# Side-chain replacements in a minibinder against a MIP18 family-like protein

A phenylalanine sits in a loop at the end of the target chain, offering an aromatic ring at an otherwise largely acidic site. The target is a MIP18 family-like domain-containing protein from Leptospiraceae, and the binder is an 89-residue minibinder.

Target sequence: MLEAPTNMLEEQIYEEIKKVEDPEIGISVAELGLIYRIKVEGSKAKIDMTYTSMACPAGPQMKQQIKDHTLRVEGITDAQVEVVWIPKWDPREMATEEAKMDLGIFD

Starting design: SGYLSREEARVEIRDIYLALGMDQYAIAAAQLFDLVSEDMLDERFQRDYREIRREFRRGRSEGRRKRIHQRLRRLMRRLYKRLRAAKRQ

Modelled complex:
């Protein structure tokens, strides 16, 4: 469900976002498959992300951390992080094999 | 002794994760041990786990906690990969 980065800035943003973890699980938001899209237009980035559930207490913290890490990328002066609910997060389809293991999803 | 049974490893690793405040990891690790066989806890697993346990027993600091988590995650990933390989047989 993550749309592939289409340029160098989008790839650099994704590498920075990999450093952000869900604080309750301790797993990268990227490994969990929570980052759906990164789009850069000029020096402005827009990130579409989701939460593991609608009642995620760490949601605002993760959202802010994603914004902060995006702004660390040279050439980015503005970052908008939007929480989206479609498609619904499905770790069997969206998480890495390592993240699925950490979630207790075997097979 | 230095040899851990599957049940001993299950309990000890779950308890280390719980002591680190990593409840989801404790649950997932216990579930993985329910699926593996004794022979999957090979000499490399036993050796690497003993090193992690020794480091955990030296006390708690934020740096040590993070190191122990990373090492346990690598150990459990290797065990999971072994389970997957066995299921393909």
């Amino acid at each position: 469900m993550l749309e592939a980065p289409t340029n160098m800035l989008e790839e650099q943003i994704y590498e920075e976002i990999k450093k952000v973890e869900d604080p309750e699980i301790g797993i990268s938001v990227a490994e969990l498959g929570l980052i759906y899209r990164i789009k850069v237009e000029g020096s402005k980035a827009k990130i579409d992300m989701t939460y593991t559930s609608m009642a995620c207490p760490a949601g605002p913290q993760m959202k802010q951390q994603i914004k902060d890490h995006t702004l660390r990328v040279e050439g980015i002066t503005d970052a908008q992080v939007e929480v989206v609910w479609i498609p619904k997060w499905d770790p069997r389809e969206m998480a890495t094999e390592e993240a699925k293991m950490d979630l207790g999803i075997f097979d | 002794s230095g040899y851990l049974s599957r049940e001993e490893a299950r309990v000890e690793i779950r308890d280390i994760y719980l002591a680190l405040g990593m409840d989801q990891y404790a649950i997932a690790a216990a579930q993985l041990f329910d699926l593996v066989s004794e022979d999957m806890l090979d000499e490399r697993f036993q050796r690497d786990y003993r090193e992690i346990r020794r480091e955990f027993r030296r006390g708690r600091s934020e740096g040590r906690r993070k190191r122990i988590h990373q090492r346990l995650r690598r150990l459990m990933r290797r065990l999971y990969k072994r389970l997957r390989a066995a299921k393909r047989q």

Nothing was measured in the lab: the structures were predicted, and each effect was judged from the model's assessment of the interface.

In the starting model, binder helix 2 set L32 and L35 against that phenylalanine, F106, and A28 against target D102. Binder Q24 and Y25 hydrogen-bonded to the target backbone at L103 and G26, respectively. From helix 4, R73, R77 and R84 formed salt bridges with the target's acidic residues, while Y80 lay against target M101 and F106. Each step made one replacement in the incumbent, meaning the best design so far, and was compared with it.

## 1. L32R

L32R, in binder helix 2, was predicted to weaken binding. The leucine had rested against target F106, whereas the arginine variant could not be placed on the target with confidence. A long, charged side chain probably made a poor substitute for leucine's compact nonpolar surface. The starting design remained the incumbent.

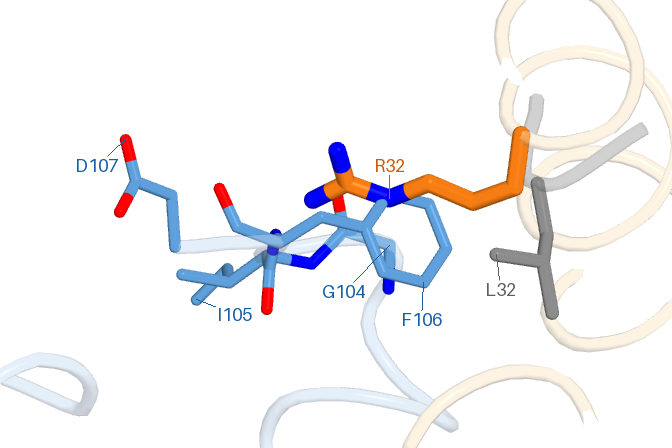
L32R is shown with the variant laid onto the earlier pose, the old side chain in gray, the new one in orange and target G104, I105, F106 and D107 in blue. Only one of the repeated predictions is pictured each time, with dashes for its possible hydrogen bonds; the text goes by what most predictions agree on, which may be fewer bonds.

## 2. Y80M

With Y80M, in helix 4, the modelled interaction got much weaker. Tyrosine had spanned target M101 and F106, and with methionine no reliable arrangement of the complex emerged. Hydrophobic character alone was apparently insufficient here, perhaps because a flexible, unbranched chain presents a less defined surface. Y80 was kept.

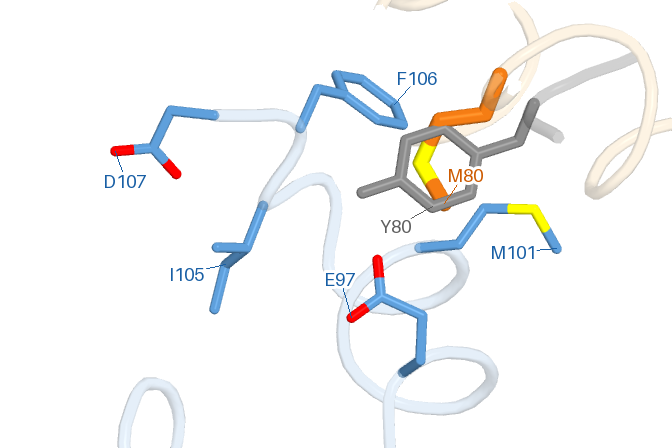
Y80M is shown with target E97, M101, I105, F106 and D107.

## 3. K87N

K87N, near the end of helix 4, left predicted binding about the same. The lysine had only grazed target D107, and asparagine made no lasting contact, so there was probably little to lose at this edge. Binder R73 also stopped pressing against target D102, without evident cost. The replacement was not adopted.

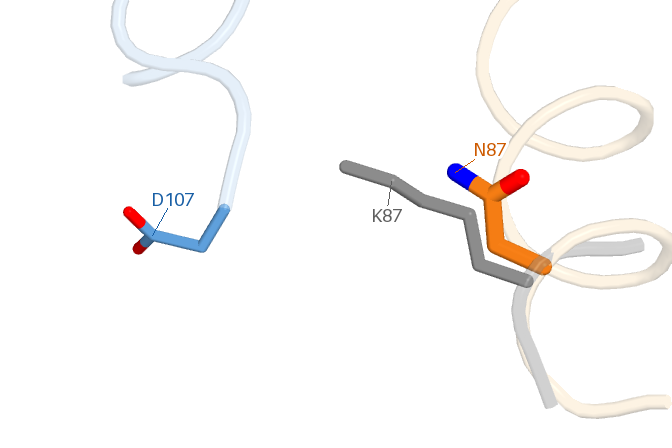
K87N is shown with target D107.

## 4. Y80V

Y80V came out roughly level with the incumbent in the prediction. Valine touched target M101 and F106 as tyrosine had, so neither the ring nor its hydroxyl seemed essential. Set beside Y80M, this suggested that a side chain of well-defined shape mattered more than a large one. The incumbent retained its tyrosine.

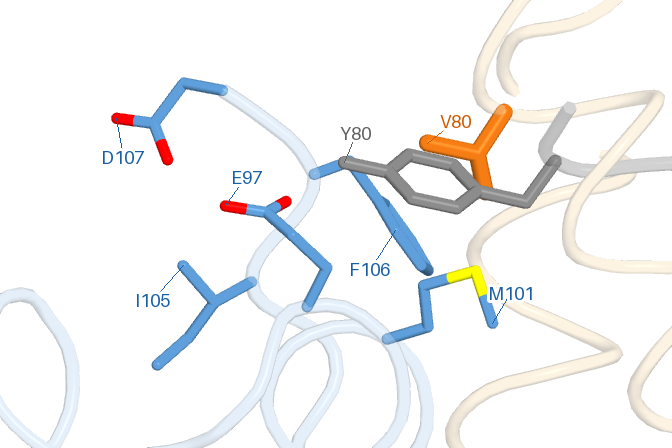
Y80V appears alongside target E97, M101, I105, F106 and D107.

## 5. R73H

R73H, in helix 4, came out behind in the prediction and was dropped. Arginine had formed salt bridges with target E31 and D102, and the histidine variant had no dependable placement. Histidine is shorter and mostly neutral at physiological pH, so it probably lacked the reach and charge to link those carboxylates.

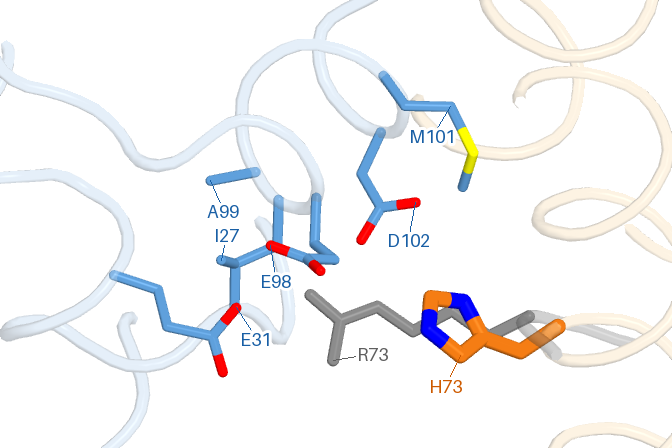
R73H is drawn with target residues including I27, E31, E98 and D102.

## 6. L32I

L32I was predicted to weaken binding greatly. Leucine had met target F106, but its isomer left the binder's position uncertain. Isoleucine branches next to the backbone, which redistributes its bulk and suits a helix less well. Since arginine had also fallen behind, the position appeared to depend on leucine's particular shape, and L32 stayed.

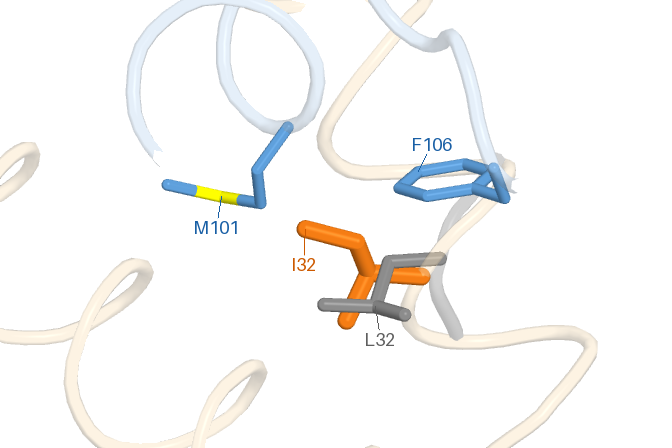
L32I is shown with target M101 and F106.

## 7. Y25P

With Y25P, early in helix 2, the modelled interaction got stronger. Tyrosine had hydrogen-bonded to the backbone of target G26 and leaned on target I27 and D102. Proline gave up that bond, stayed against D102 and met target I25. Elsewhere, binder M22 gained contact with target G26, while binder R77 lost its packing against target E98.

Proline is often well tolerated in the first turn of a helix, and its rigidity may have settled this end of the binder against the target loop. The Y25P variant became the incumbent.

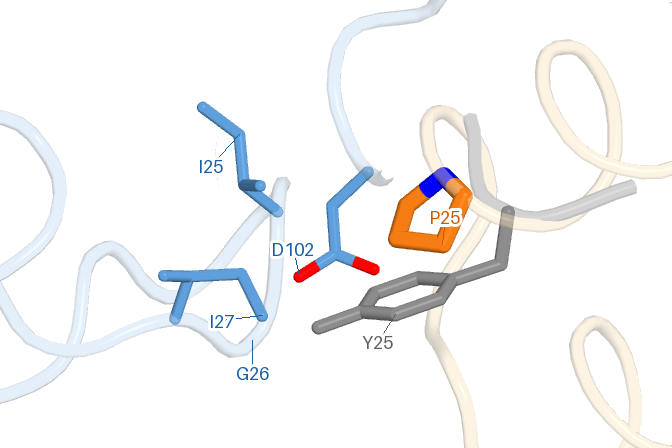
Y25P is drawn with target I25, G26, I27 and D102.

## 8. R84D

R84D, in helix 4, made no appreciable difference to predicted binding. In the incumbent's model the arginine lay against target D107, and aspartate found no steady partner. That a charge reversal was tolerated beside an acidic surface suggested a peripheral role for this position. R84 was retained.

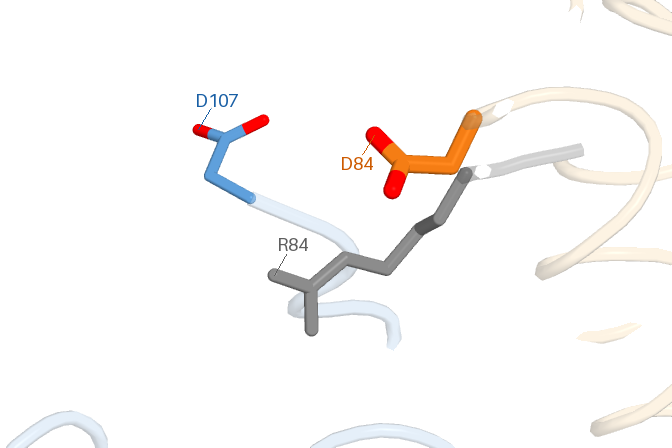
R84D appears with target D107.

## 9. A28S

A28S, in helix 2, came out far behind in the prediction. Alanine had sat against target D102, and the model could not settle on a bound position for the serine variant. The added hydroxyl may have crowded a close approach or been buried without a partner; serine also favors helices less than alanine does. The incumbent was unchanged.

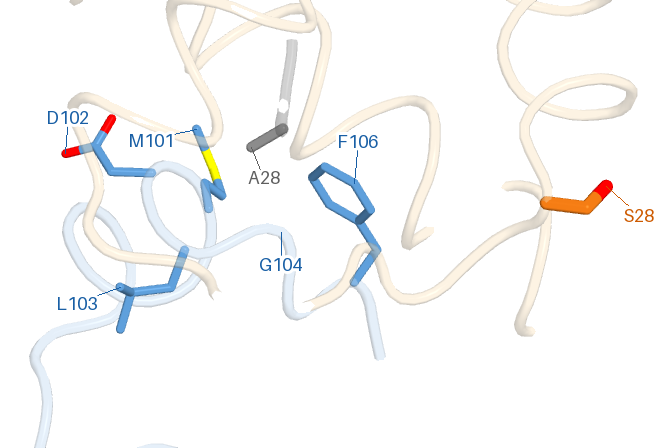
A28S is shown with the variant laid onto the earlier pose, beside target M101, D102, L103, G104 and F106.

## 10. H69Y

After H69Y, in helix 4, the modelled interaction was about as strong as before. Histidine had only brushed target G26, I27 and D102, whereas tyrosine rested on G26 and hydrogen-bonded to the backbone of target I25. Binder M76 and R77 gained packing against target M101 and E98, respectively, while binder Y80 lost touch with M101. These shifts may have offset one another, and the replacement was not carried forward.

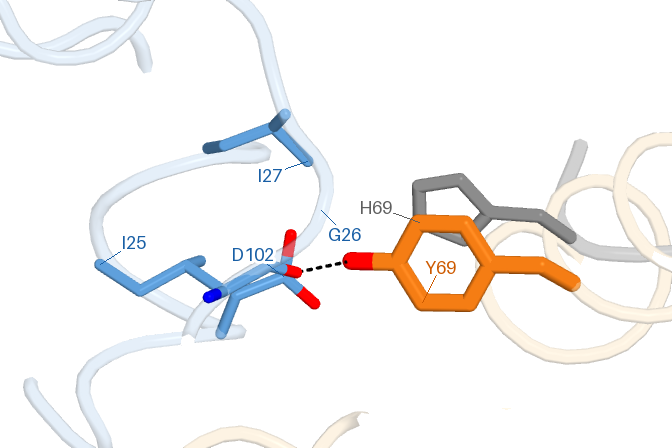
H69Y is drawn with target I25, G26, I27 and D102.

## 11. M22Y

M22Y, in the binder loop before helix 2, was predicted to strengthen binding greatly. Methionine had reached only target G26, while tyrosine covered target I25 as well. Binder H69 settled onto G26, and binder M76 onto target M101. In exchange, binder Q24 and P25 lost packing against target L103 and D102, respectively, and binder R77 lost its salt bridge to target E98.

Glycine leaves its backbone exposed, so a flat ring plausibly fitted well over G26 and the neighboring isoleucine. The new incumbent carried M22Y and Y25P.

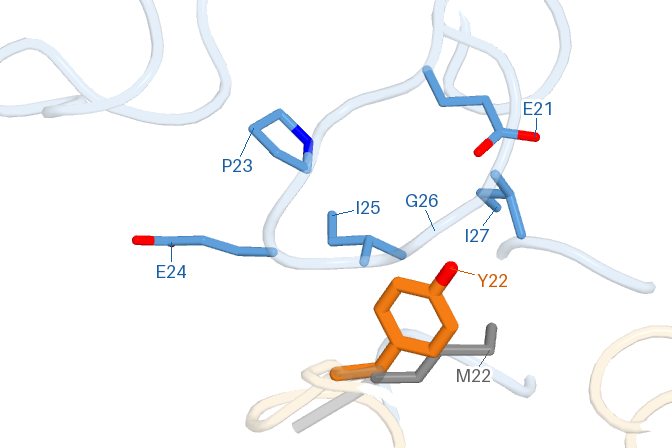
M22Y appears with target E21, P23, E24, I25, G26 and I27.

## 12. A28S

A28S, now made alongside M22Y and Y25P, left the modelled interaction much weaker. Alanine had again lain against target D102, but serine held no consistent contact, and binder M76 came away from target M101. A large penalty in both backgrounds supported the inference that this spot suited a small nonpolar side chain. A28 stayed.

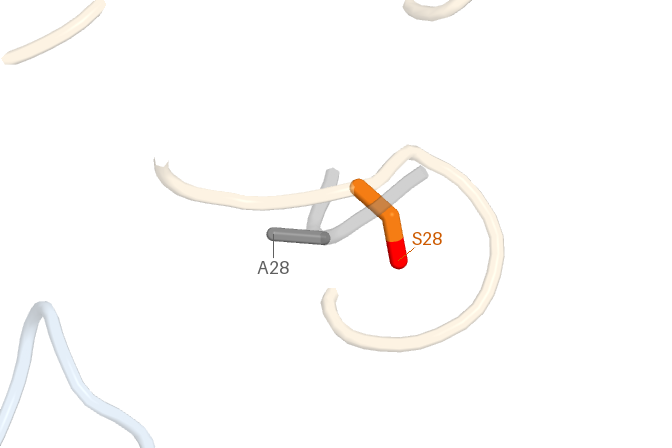
A28S is shown with the old binder laid onto the new pose and no target residue near enough to be drawn.

## 13. K66E

K66E, in helix 4, was predicted to weaken binding and was set aside. Lysine had made glancing contact with target E21, and glutamate had no stable contact, although binder R77 regained its salt bridge with target E98. So faint a contact hardly explained the result, but charges act over a distance, and repulsion from E21 may have contributed.

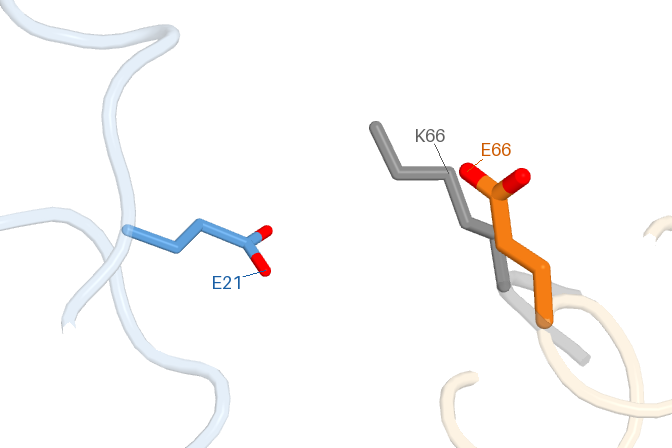
K66E is drawn with target E21.

## 14. R77I

R77I, in helix 4, came out ahead in the prediction. The incumbent's arginine had touched target M101 without forming a salt bridge, and isoleucine lay against both M101 and target E98. Helix 2 gained contacts too: Q24 hydrogen-bonded to the backbone of target L103, Q31 met target F106, and L32 reached M101.

A compact hydrophobic side chain probably suited the methionine and the nonpolar stem of the glutamate, and may have let both helices seat more closely. R77I joined M22Y and Y25P in the incumbent.

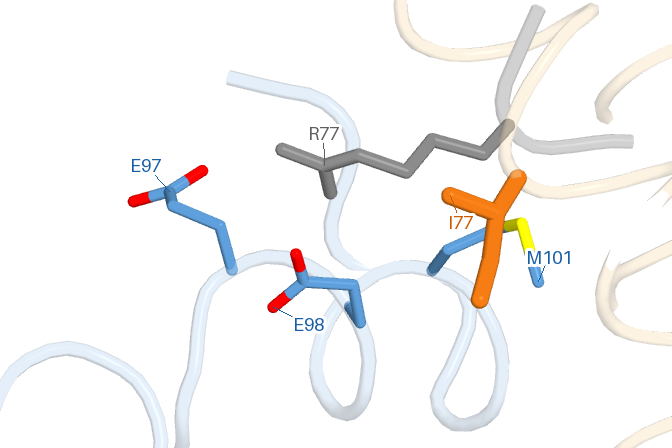
R77I is shown with target E97, E98 and M101.

## 15. H69L

The modelled interaction got weaker with H69L. Leucine touched target G26 as histidine had, but binder L32 lost contact with target M101. Given that tyrosine had been tolerated in an earlier background, a flat ring or a polar group may suit this stretch of target backbone better than an aliphatic chain. H69 was kept.

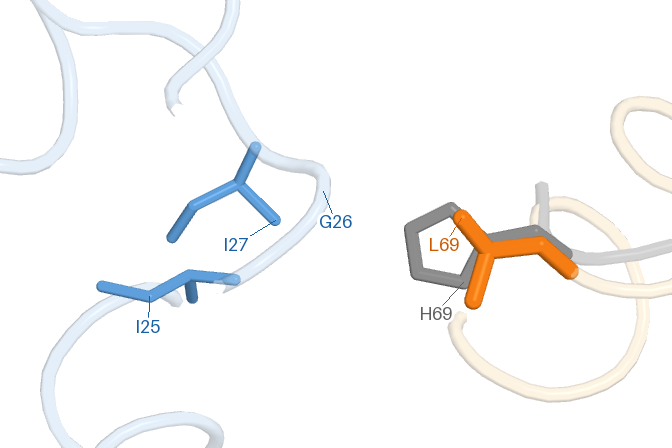
H69L appears with target I25, G26 and I27.

## 16. Y22F

Y22F was predicted to leave binding essentially unchanged. Phenylalanine covered target I25 and G26 just as tyrosine had. Because the two differ only by a hydroxyl, the earlier gain over methionine most likely came from the aromatic ring. The incumbent kept Y22.

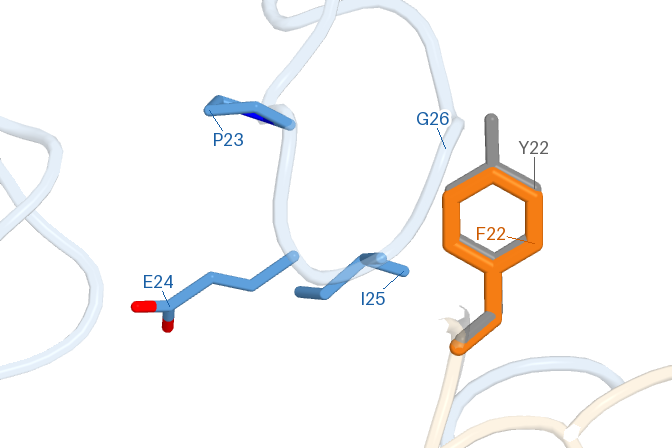
Y22F is drawn with target P23, E24, I25 and G26.

## 17. K81R

K81R, in helix 4, came out about even in the prediction. Lysine and arginine each formed a salt bridge with target E98, suggesting that either long, positively charged side chain could serve. The lysine remained.

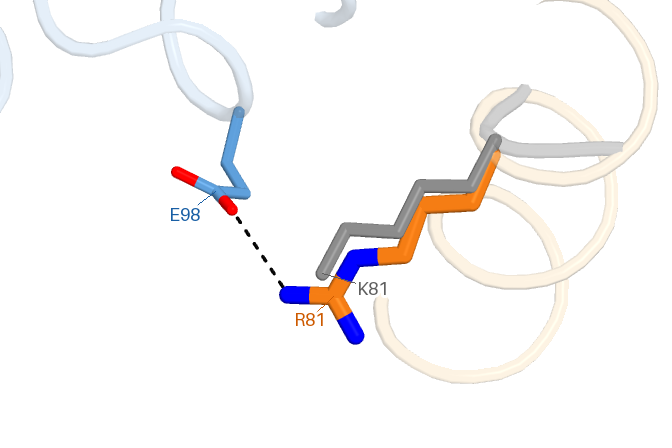
K81R is shown with target E98.

## 18. Q31M

With Q31M, in helix 2, the modelled interaction held steady. Glutamine and methionine both rested against target F106, though in the variant binder Q24 lost its hydrogen bond to the backbone of target L103. Any benefit from a more hydrophobic neighbor for the ring may have been small or cancelled by that loss. Q31 was retained.

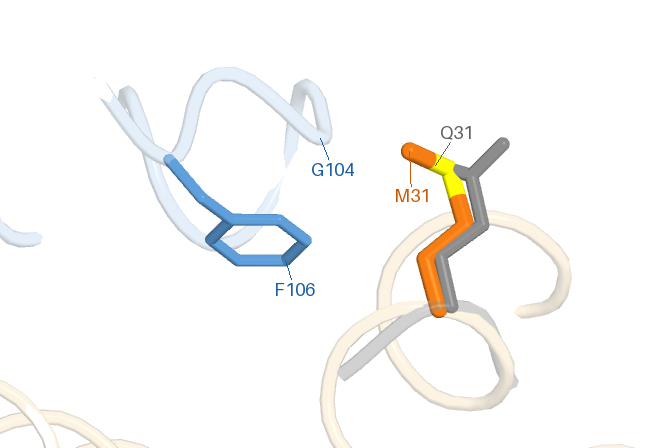
Q31M appears with target G104 and F106.

## The best design

The best design of the series was the incumbent from step 14, which carried M22Y, Y25P and R77I. It came out far ahead of the start in the prediction, and its interface was modelled with confidence.

Final sequence: SGYLSREEARVEIRDIYLALGYDQPAIAAAQLFDLVSEDMLDERFQRDYREIRREFRRGRSEGRRKRIHQRLRRLMIRLYKRLRAAKRQ

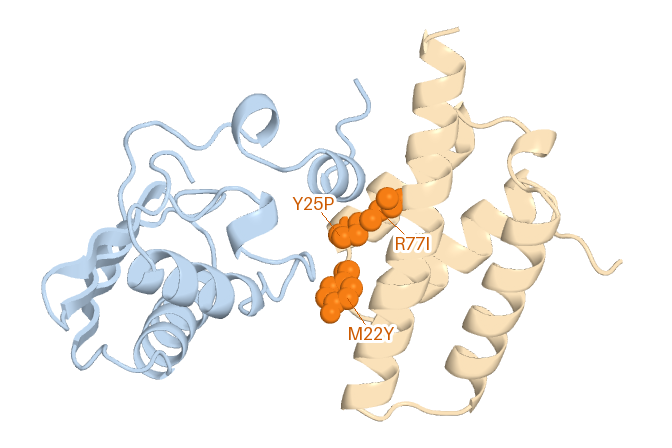
The whole final complex is shown with the target in pale blue, the binder in pale orange and the side chains that differ from the start as orange spheres.

## What this target wants from a binder

The predictions favored a nonpolar surface around target M101 and F106, supplied by binder L32, L35, M76, I77 and Y80, although L35 and M76 were never varied. Shape appeared to matter within this patch: position 32 preferred leucine, 77 preferred isoleucine to arginine, and 80 accepted tyrosine or valine. At target I25 and G26, they favored an aromatic ring at binder position 22, proline over tyrosine at 25, and histidine at 69, where tyrosine was level in an earlier background.

Against the target's acidic residues, the predictions favored alanine at binder position 28 beside D102, and arginine at 73 bridging E31 and D102. Lysine or arginine served equally at binder position 81, and positions 31, 84 and 87 tolerated the replacements tried.

They argued most strongly against serine at 28, isoleucine at 32 and methionine at 80, and also against arginine at 32, glutamate at 66, leucine at 69 and histidine at 73. Near the center of this site, even an added hydroxyl or a shifted branch carried a large predicted cost.